User: A phenylalanine sits among acidic and polar side chains in a helical site on a phage tail assembly protein from Massilia.

The target sequence is MAKTSNVKMSADGSAADITLTKPLNIDGTNVGALRMREPTVDDQLVHDLTNGSDAAREVEFMAKLCGLAPSNLRAMGLRDYRRVQEAFQLFID

The starting nanobody is EVQLVESGGGLVQPGGSLRLSCAASGFSLFFFIRAWFRQAPGKEREFVAESSADGSTDYGASVVGRFTMSRDDSKNTVYLQMNSLRAEDTAVYYCAARFALDGPGSYQYWGQGTLVTVSS

Here is the predicted structure of the unmutated complex.
């Protein structure tokens, strides 16, 4: 089961808020939380165009949902990345 | 919600072939690792095959050379072609999916299984 105390669905169900264990530097600003929007059908339509390993494609997809560059998520510790995965699971479980 | 549904199981004679399918619904699993496992009565669940999105595959030692896994991402479906079947291949076959970064043994989505019986 995902840890729901660090990942919270918004009241209207359109996004999930992710509390990080460590601040993430995004373009010079340290942030302690991320917001993932609900994946759409359109988000899925580009998956065949991505070159790279399965792991790289996963990170690219997650970054898109959070409105970030893949490099922002690649810098993240695995403990916090697990929270990104948990947020995604709220929309597909 | 995501659902994985296996099909294609049945009774087959030793030396025969079967092709299993596993369709996913609810959400495309295009970046997930897709896999097949099996469980014979009274035994632990056994790894059968795993497919990455680039089409490379990995197989359990007991089936390598006889089974071939493939995927059709346009149908959100994976297949297991089973050739040269033996009695010891009798089992319930499950498809599964995991995040690519989670590593082996961390499959979170499972189908309900399809029975394959290899018998004379």
């Amino acid at each position: 089961m995902a840890k729901t105390s660090n990942v919270k669905m918004s009241a209207d169900g359109s996004a999930a808020d992710i509390t990080l264990t460590k601040p993430l530097n995004i373009d010079g600003t340290n942030v302690g939380a991320l917001r993932m929007r609900e994946p759409t059908v359109d988000d899925q339509l580009v998956h065949d165009l991505t070159n790279g390993s399965d792991a790289a494609r996963e990170v690219e997809f997650m970054a898109k949902l959070c409105g970030l560059a893949p490099s922002n998520l690649r810098a993240m510790g695995l403990r916090d990345y697990r929270r990104v995965q948990e947020a995604f699971q709220l929309f597909i479980d | 919600e995501v659902q994985l549904v296996e099909s294609g199981g049945g009774l087959v004679q030793p030396g025969g072939s079967l092709r299993l399918s596993c369709a996913a619904s609810g959400f495309s699993l295009f970046f997930f690792i897709r896999a097949w496992f099996r469980q014979a009565p009274g035994k632990e669940r056994e790894f059968v095959a795993e497919s990455s999105a680039d089409g490379s595959t990995d197989y359990g030692a007991s089936v390598v050379g006889r089974f071939t896994m493939s995927r059709d991402d346009s149908k959100n479906t994976v297949y297991l072609q089973m050739n040269s079947l033996r009695a010891e291949d009798t089992a319930v076959y499950y498809c599964a999916a995991r995040f690519a970064l989670d590593g082996p043994g961390s499959y979170q989505y499972w189908g309900q299984g399809t029975l394959v019986t290899v018998s004379s």

How do they meet?

Model: That phenylalanine is target F88, contacted by binder F27, F31 and F32 in CDR1 and F99 in CDR3, numbering sequentially along each chain. All structures and binding outcomes here are computational estimates, and none has been measured.

User: Is I33F/Y109F predicted to harm or help the complex?

Model: Harm it. In CDR1, F33 keeps isoleucine's contact with target D54. In CDR3, Y109 hydrogen-bonds to target Q89 and D93, whereas F109 only rests against I92. The missing hydroxyl is a plausible cause.

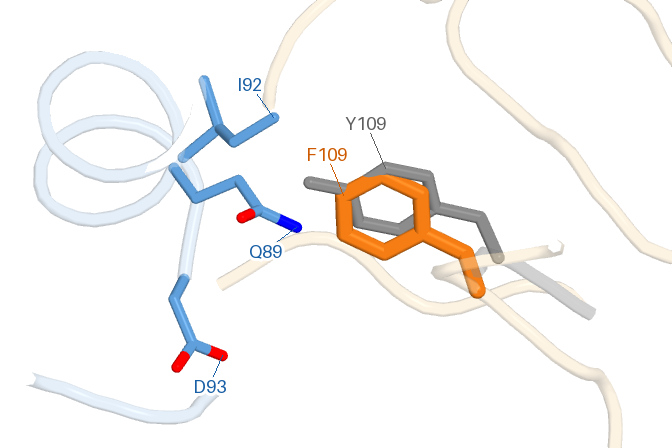
Y109F near target Q89, I92 and D93, with the old side chain gray, the new one orange and target residues blue. These views use one predicted model apiece and draw its polar contacts as dashes; only those that persist from model to model count as bonds in the text.

User: Does A100S/L101R raise, lower or preserve predicted binding?

Model: It lowers it sharply, leaving no reliable pose. In CDR3, A100 lies against target D54 and A55, L101 meets Y81, and both backbones hydrogen-bond to E58. More polar side chains may fit this patch poorly.

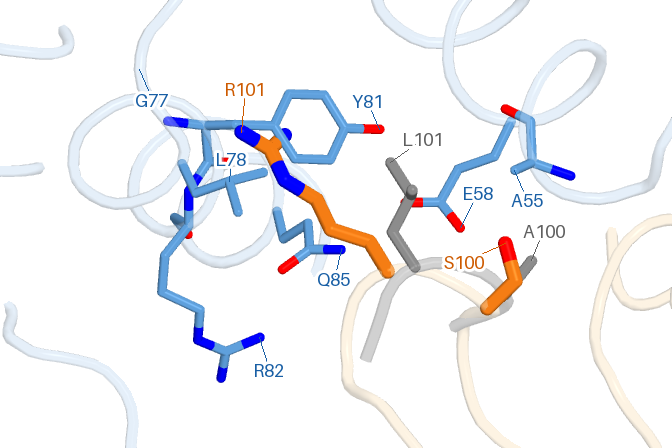
A100S/L101R laid onto the earlier pose, near target A55, E58 and Y81.

User: Does A53P/F99Y compromise modelled binding?

Model: Yes, severely. Proline has no amide hydrogen, and this CDR2 position loses its backbone hydrogen bond to target D54. Y99 keeps phenylalanine's contacts with target E58, M62, Q85, F88 and Q89, adding a hydrogen bond to Q85's backbone. Either substitution could be responsible.

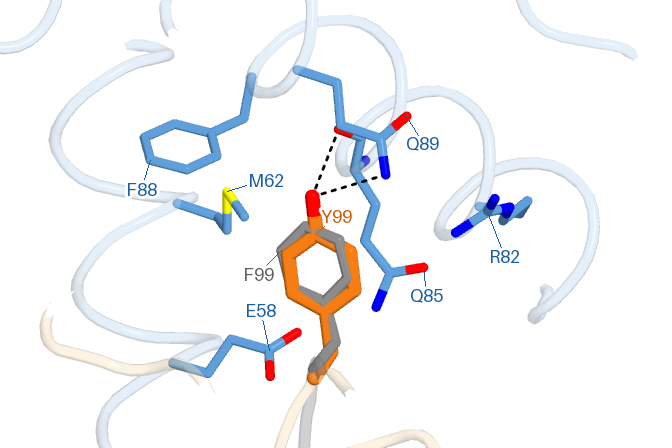
F99Y among target E58, M62, Q85, F88 and Q89.

User: For D102Q/Y109N, is the prediction tighter, looser or the same?

Model: Much looser. In CDR3, D102's hydrogen bond to target Q85 becomes a simple contact, and the shorter N109 reaches Q89 but not D93. Binder L101 also loses its backbone bond to E58, suggesting a disturbance along the loop.

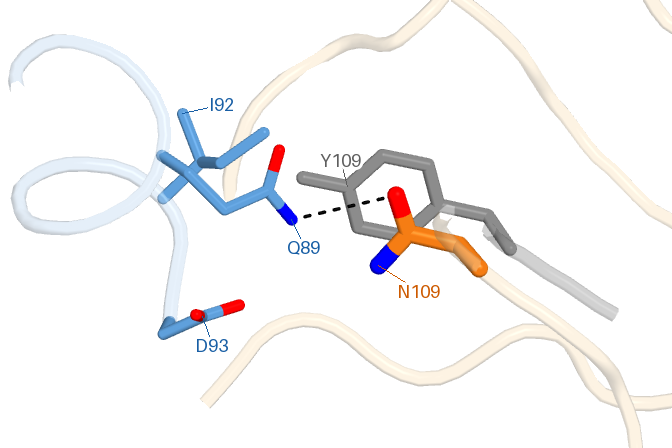
Y109N near target Q89, I92 and D93.

User: What is F30S/Y109F expected to do to the interaction?

Model: Loosen it. In CDR1, F30's packing against target H47 and F61 gives way to serine hydrogen bonds with Q44 and D48. F109 again loses tyrosine's bonds to Q89 and D93, so the serine's own effect is unclear.

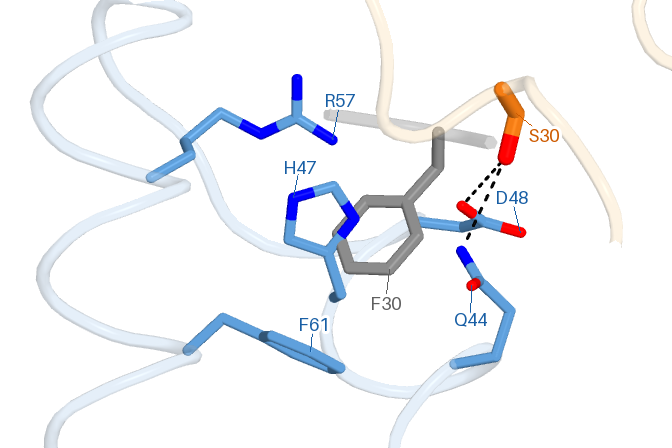
F30S near target Q44, H47, D48 and F61.

User: A53Y/F99G binds about as well as the best design so far in the predictions: true or false?

Model: False; it binds far worse, with no dependable pose. Glycine removes the ring that spans target M62 and F88, while tyrosine may crowd the backbone bond to target D54.

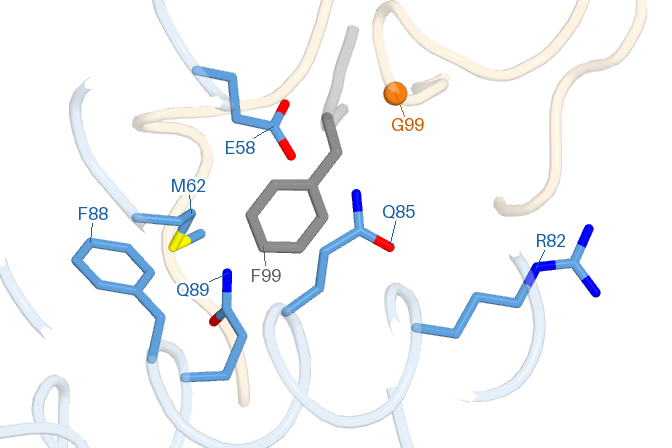
F99G near target E58, M62, Q85 and F88.

User: Is L29R/G103P helpful or harmful in the model?

Model: Helpful, making this the best design so far. Neither original residue contacts the target steadily; R29 in CDR1 just grazes target D48, and P103 in CDR3 stays clear. Favorable charge or a stiffer loop might help, but the contacts don't explain the gain.

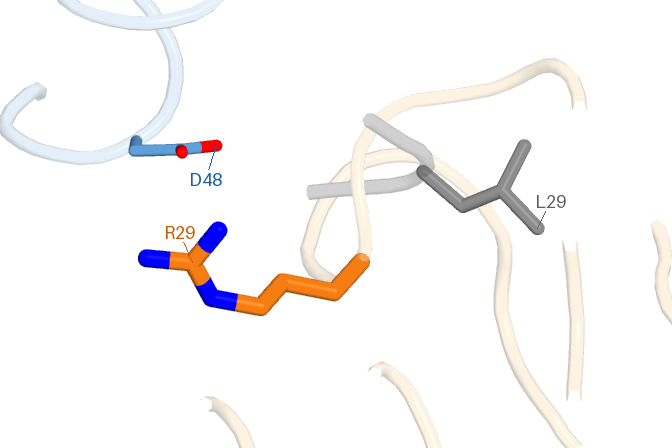
L29R beside target D48.

User: Starting from that design, does F27W/F32I raise, lower or preserve predicted binding?

Model: It lowers it greatly. F27 only brushes target Q44, whereas W27 packs against Q44 and I92, and position 32 switches from target I92 to D54. Binder S28 loses contacts with Q44 and D48, so the larger ring may be displacing CDR1.

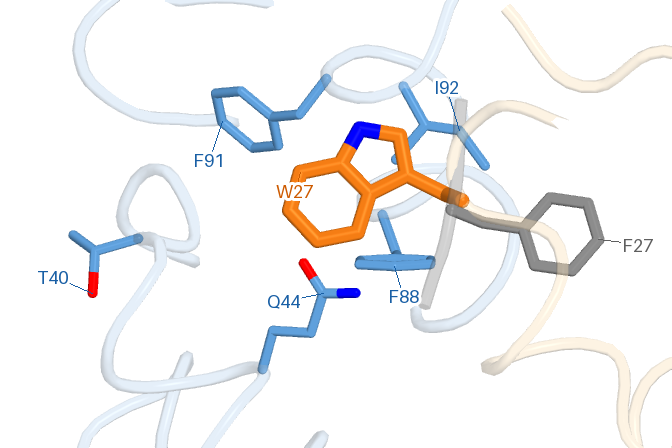
F27W near target Q44, F88 and I92.

User: Is G26Y/I33T expected to compromise binding?

Model: Yes, badly. In CDR1, glycine scarcely meets target I92, while Y26 packs there and hydrogen-bonds to Q44. However, T33 loses isoleucine's contact with target D54, which now lies near the binder's own D54. Repulsion between those aspartates may contribute.

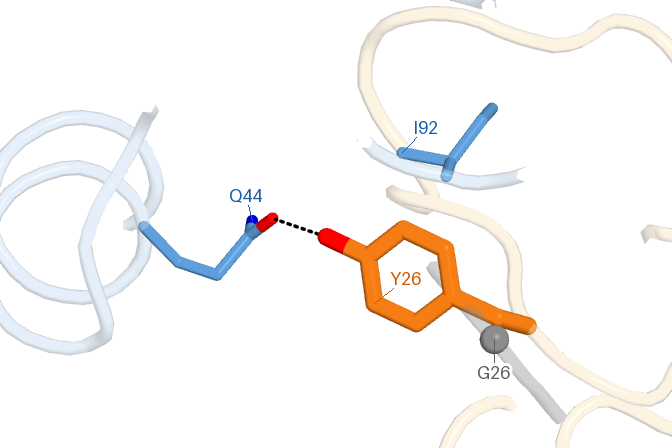
G26Y near target Q44 and I92.

User: What is the modelled verdict on A53S/Q108D: tighter, looser or the same?

Model: Tighter, and both substitutions carry forward. S53 keeps the backbone bond to target D54 and adds hydrogen bonds to target D54 and R57. In CDR3, D108 turns glutamine's hydrogen bond with target R82 into a salt bridge and still bonds to Q89. Both plausibly suit their charged neighbors.

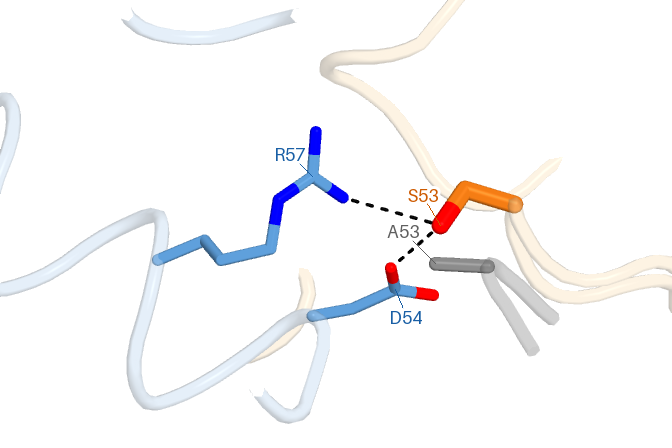
A53S beside target D54 and R57.

User: What does F31D/A100K do to the predicted interaction?

Model: It loosens it drastically, and no credible pose emerges. Aspartate replaces a ring lying against target H47, F61 and F88, where charge is probably costly. Lysine may be too long for alanine's place against target D54 and A55.

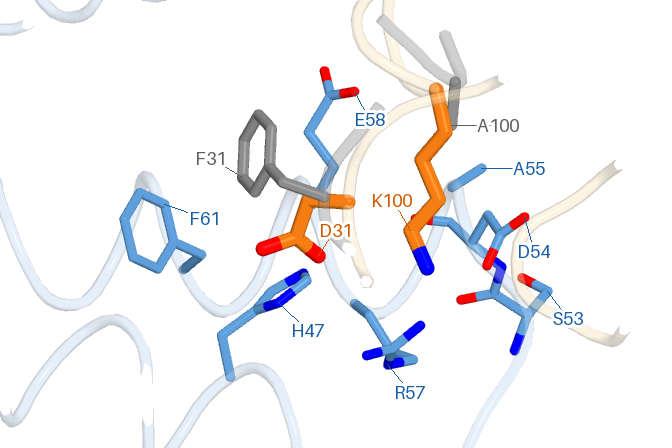
F31D/A100K laid onto the earlier pose, near target H47, D54, A55 and F61.

User: True or false: S52G/S53R and the best design so far have about equal predicted binding?

Model: True, so the serines stay. Position 52 in CDR2 only skims target D54 either way. R53 keeps the backbone bond but trades serine's other hydrogen bonds for a salt bridge and further contacts with target D48. It also approaches the positive R57, perhaps cancelling the benefit.

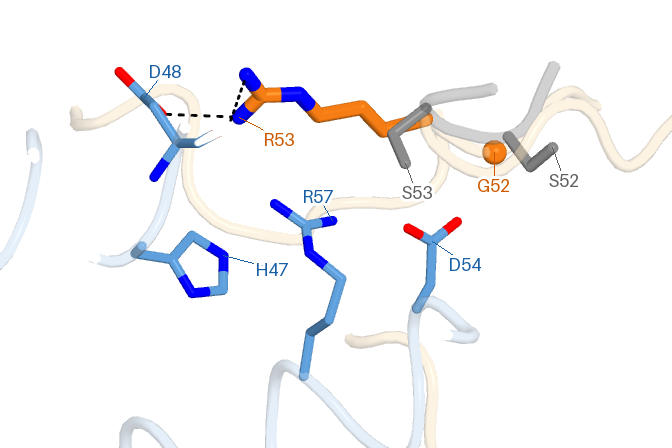
S52G/S53R near target D48, D54 and R57.

User: Should F99T/A100H harm or help, going by the predictions?

Model: Harm, substantially, with the pose left uncertain. Threonine is probably too short to cover target M62 and F88 as F99 does, and histidine may crowd target D54 and A55.

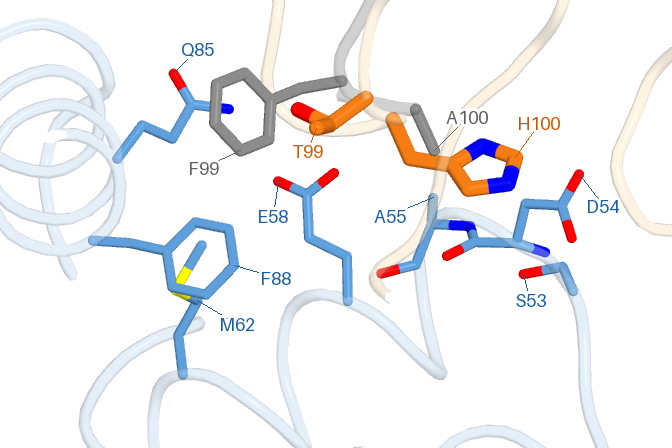
F99T/A100H laid onto the earlier pose, near target D54, A55, M62 and F88.

User: Is I33T/F99M predicted to raise, lower or preserve binding?

Model: Lower it steeply, without a trustworthy pose. Threonine shortens the side chain touching target D54, and flexible methionine replaces the flat ring against M62 and F88. Both variants containing T33 fare badly, though neither isolates it.

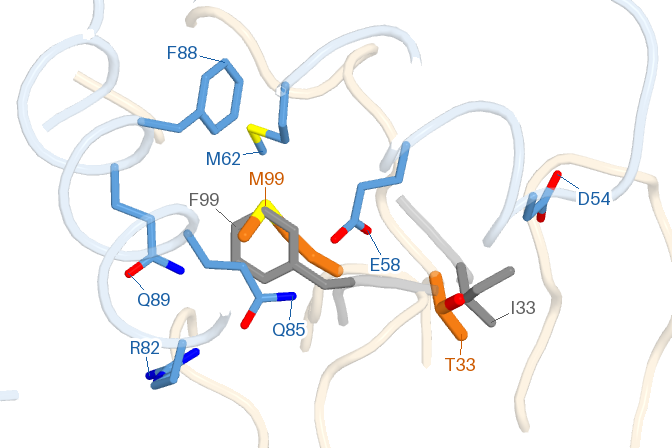
I33T/F99M near target D54, M62 and F88.

User: Does F30W/A100K compromise computed binding?

Model: Yes, heavily, and the pose is unresolved. Tryptophan enlarges a ring that now rests on target D48, and lysine again replaces alanine against target D54 and A55. Every A100 replacement so far is larger, which suggests limited room.

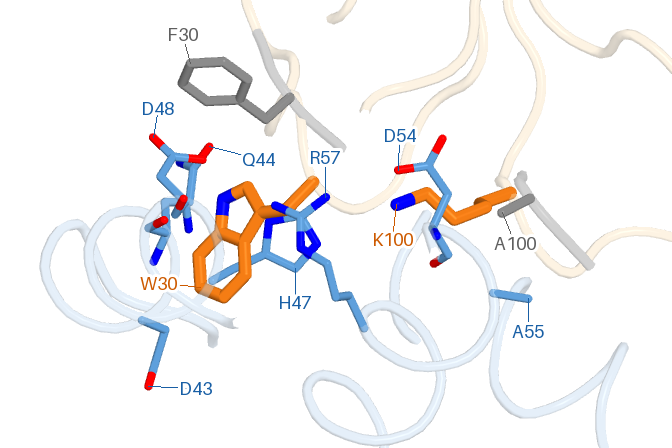
F30W/A100K laid onto the earlier pose, near target D48, D54 and A55.

User: Tighter, looser or the same for F32P/L101I in the model?

Model: Tighter, so it becomes the best design so far. I101 keeps leucine's contacts with target A55 and Y81, adding packing against E58 and a backbone hydrogen bond to Q85. Position 32 moves from target I92 to D54, and binder F30 shifts onto Q44 and H47. Similar CDR1 shifts accompany F27W/F32I, so isoleucine's fit or proline's rigidity may matter more.

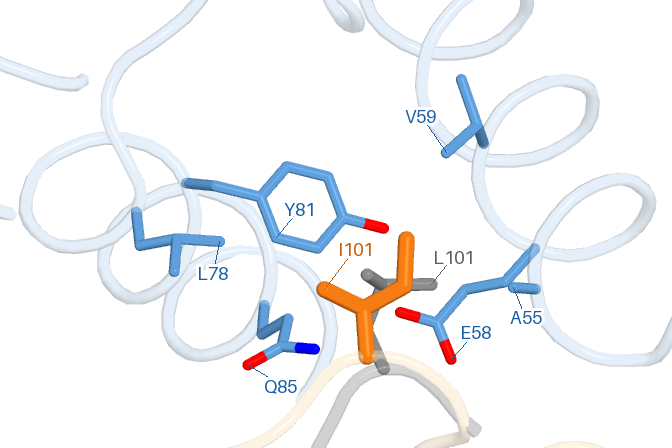
L101I near target A55, E58, Y81 and Q85.

User: What effect is F99M/D108Q expected to have on the interaction?

Model: It loosens it. M99 reaches the same target residues as phenylalanine, but Q108 gives up the salt bridge to target R82 and the hydrogen bond to Q89, hardly touching either. That points to the lost acid, although methionine may contribute.

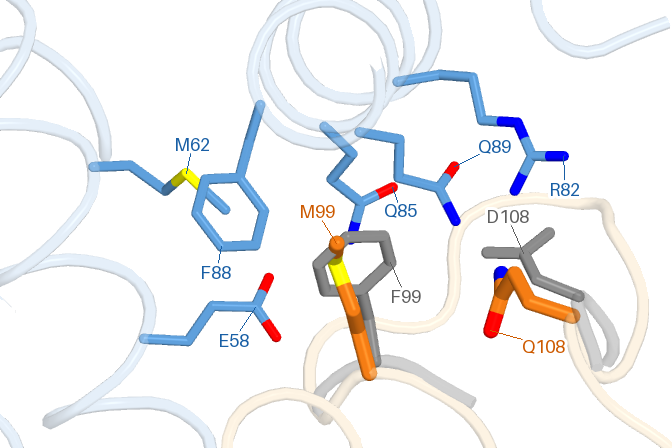
F99M/D108Q near target M62, R82, F88 and Q89.

User: F27A/R29K is predicted to bind about as well as the best design so far: true or false?

Model: True, and it is not carried forward. A27 still touches target I92, so the ring seems dispensable here. K29 only skirts target Q44, H47 and D48, losing arginine's salt bridge to D48 at no evident net cost.

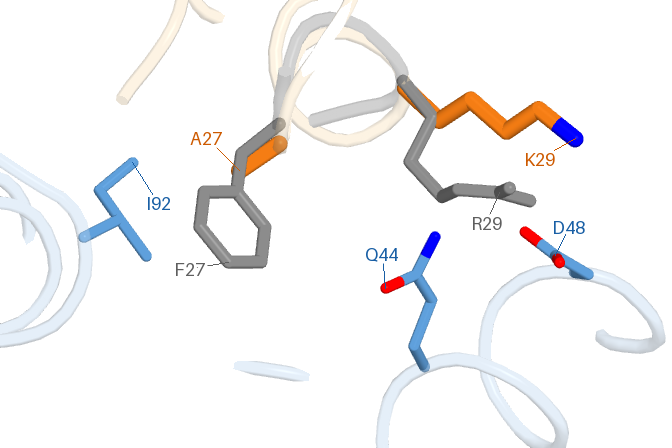
F27A/R29K near target Q44, D48 and I92.

User: Which design is best overall?

Model: The one carrying L29R/F32P/A53S/L101I/G103P/Q108D, which has a confidently modelled interface and is predicted to bind far better than the start.

Its sequence is EVQLVESGGGLVQPGGSLRLSCAASGFSRFFPIRAWFRQAPGKEREFVAESSSDGSTDYGASVVGRFTMSRDDSKNTVYLQMNSLRAEDTAVYYCAARFAIDPPGSYDYWGQGTLVTVSS

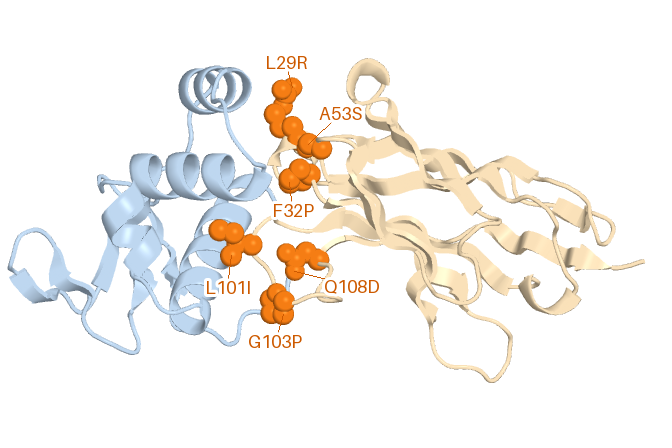
The whole final complex, with the target pale blue, the binder pale orange and side chains that differ from the start as orange spheres.

User: What does this target want from a binder?

Model: The predictions favor a hydrophobic center with polar partners around it, though paired substitutions leave individual credit uncertain. In CDR3, that means F99 against target M62 and F88, a small A100 against A55, and an aliphatic I101 beside Y81. Binder D102 and D108 supply acids for target R82, and Y109 offers a hydroxyl to Q89 and D93.

Elsewhere they favor phenylalanines at binder positions 30 and 31, with P32, I33 and a hydrogen-bonding S53 around target D54. Position 27 tolerates alanine, and 29 takes either arginine or lysine. They disfavor variants that replace F99, enlarge A100, put charge at 31 or 101, shorten I33 or remove Y109's hydroxyl.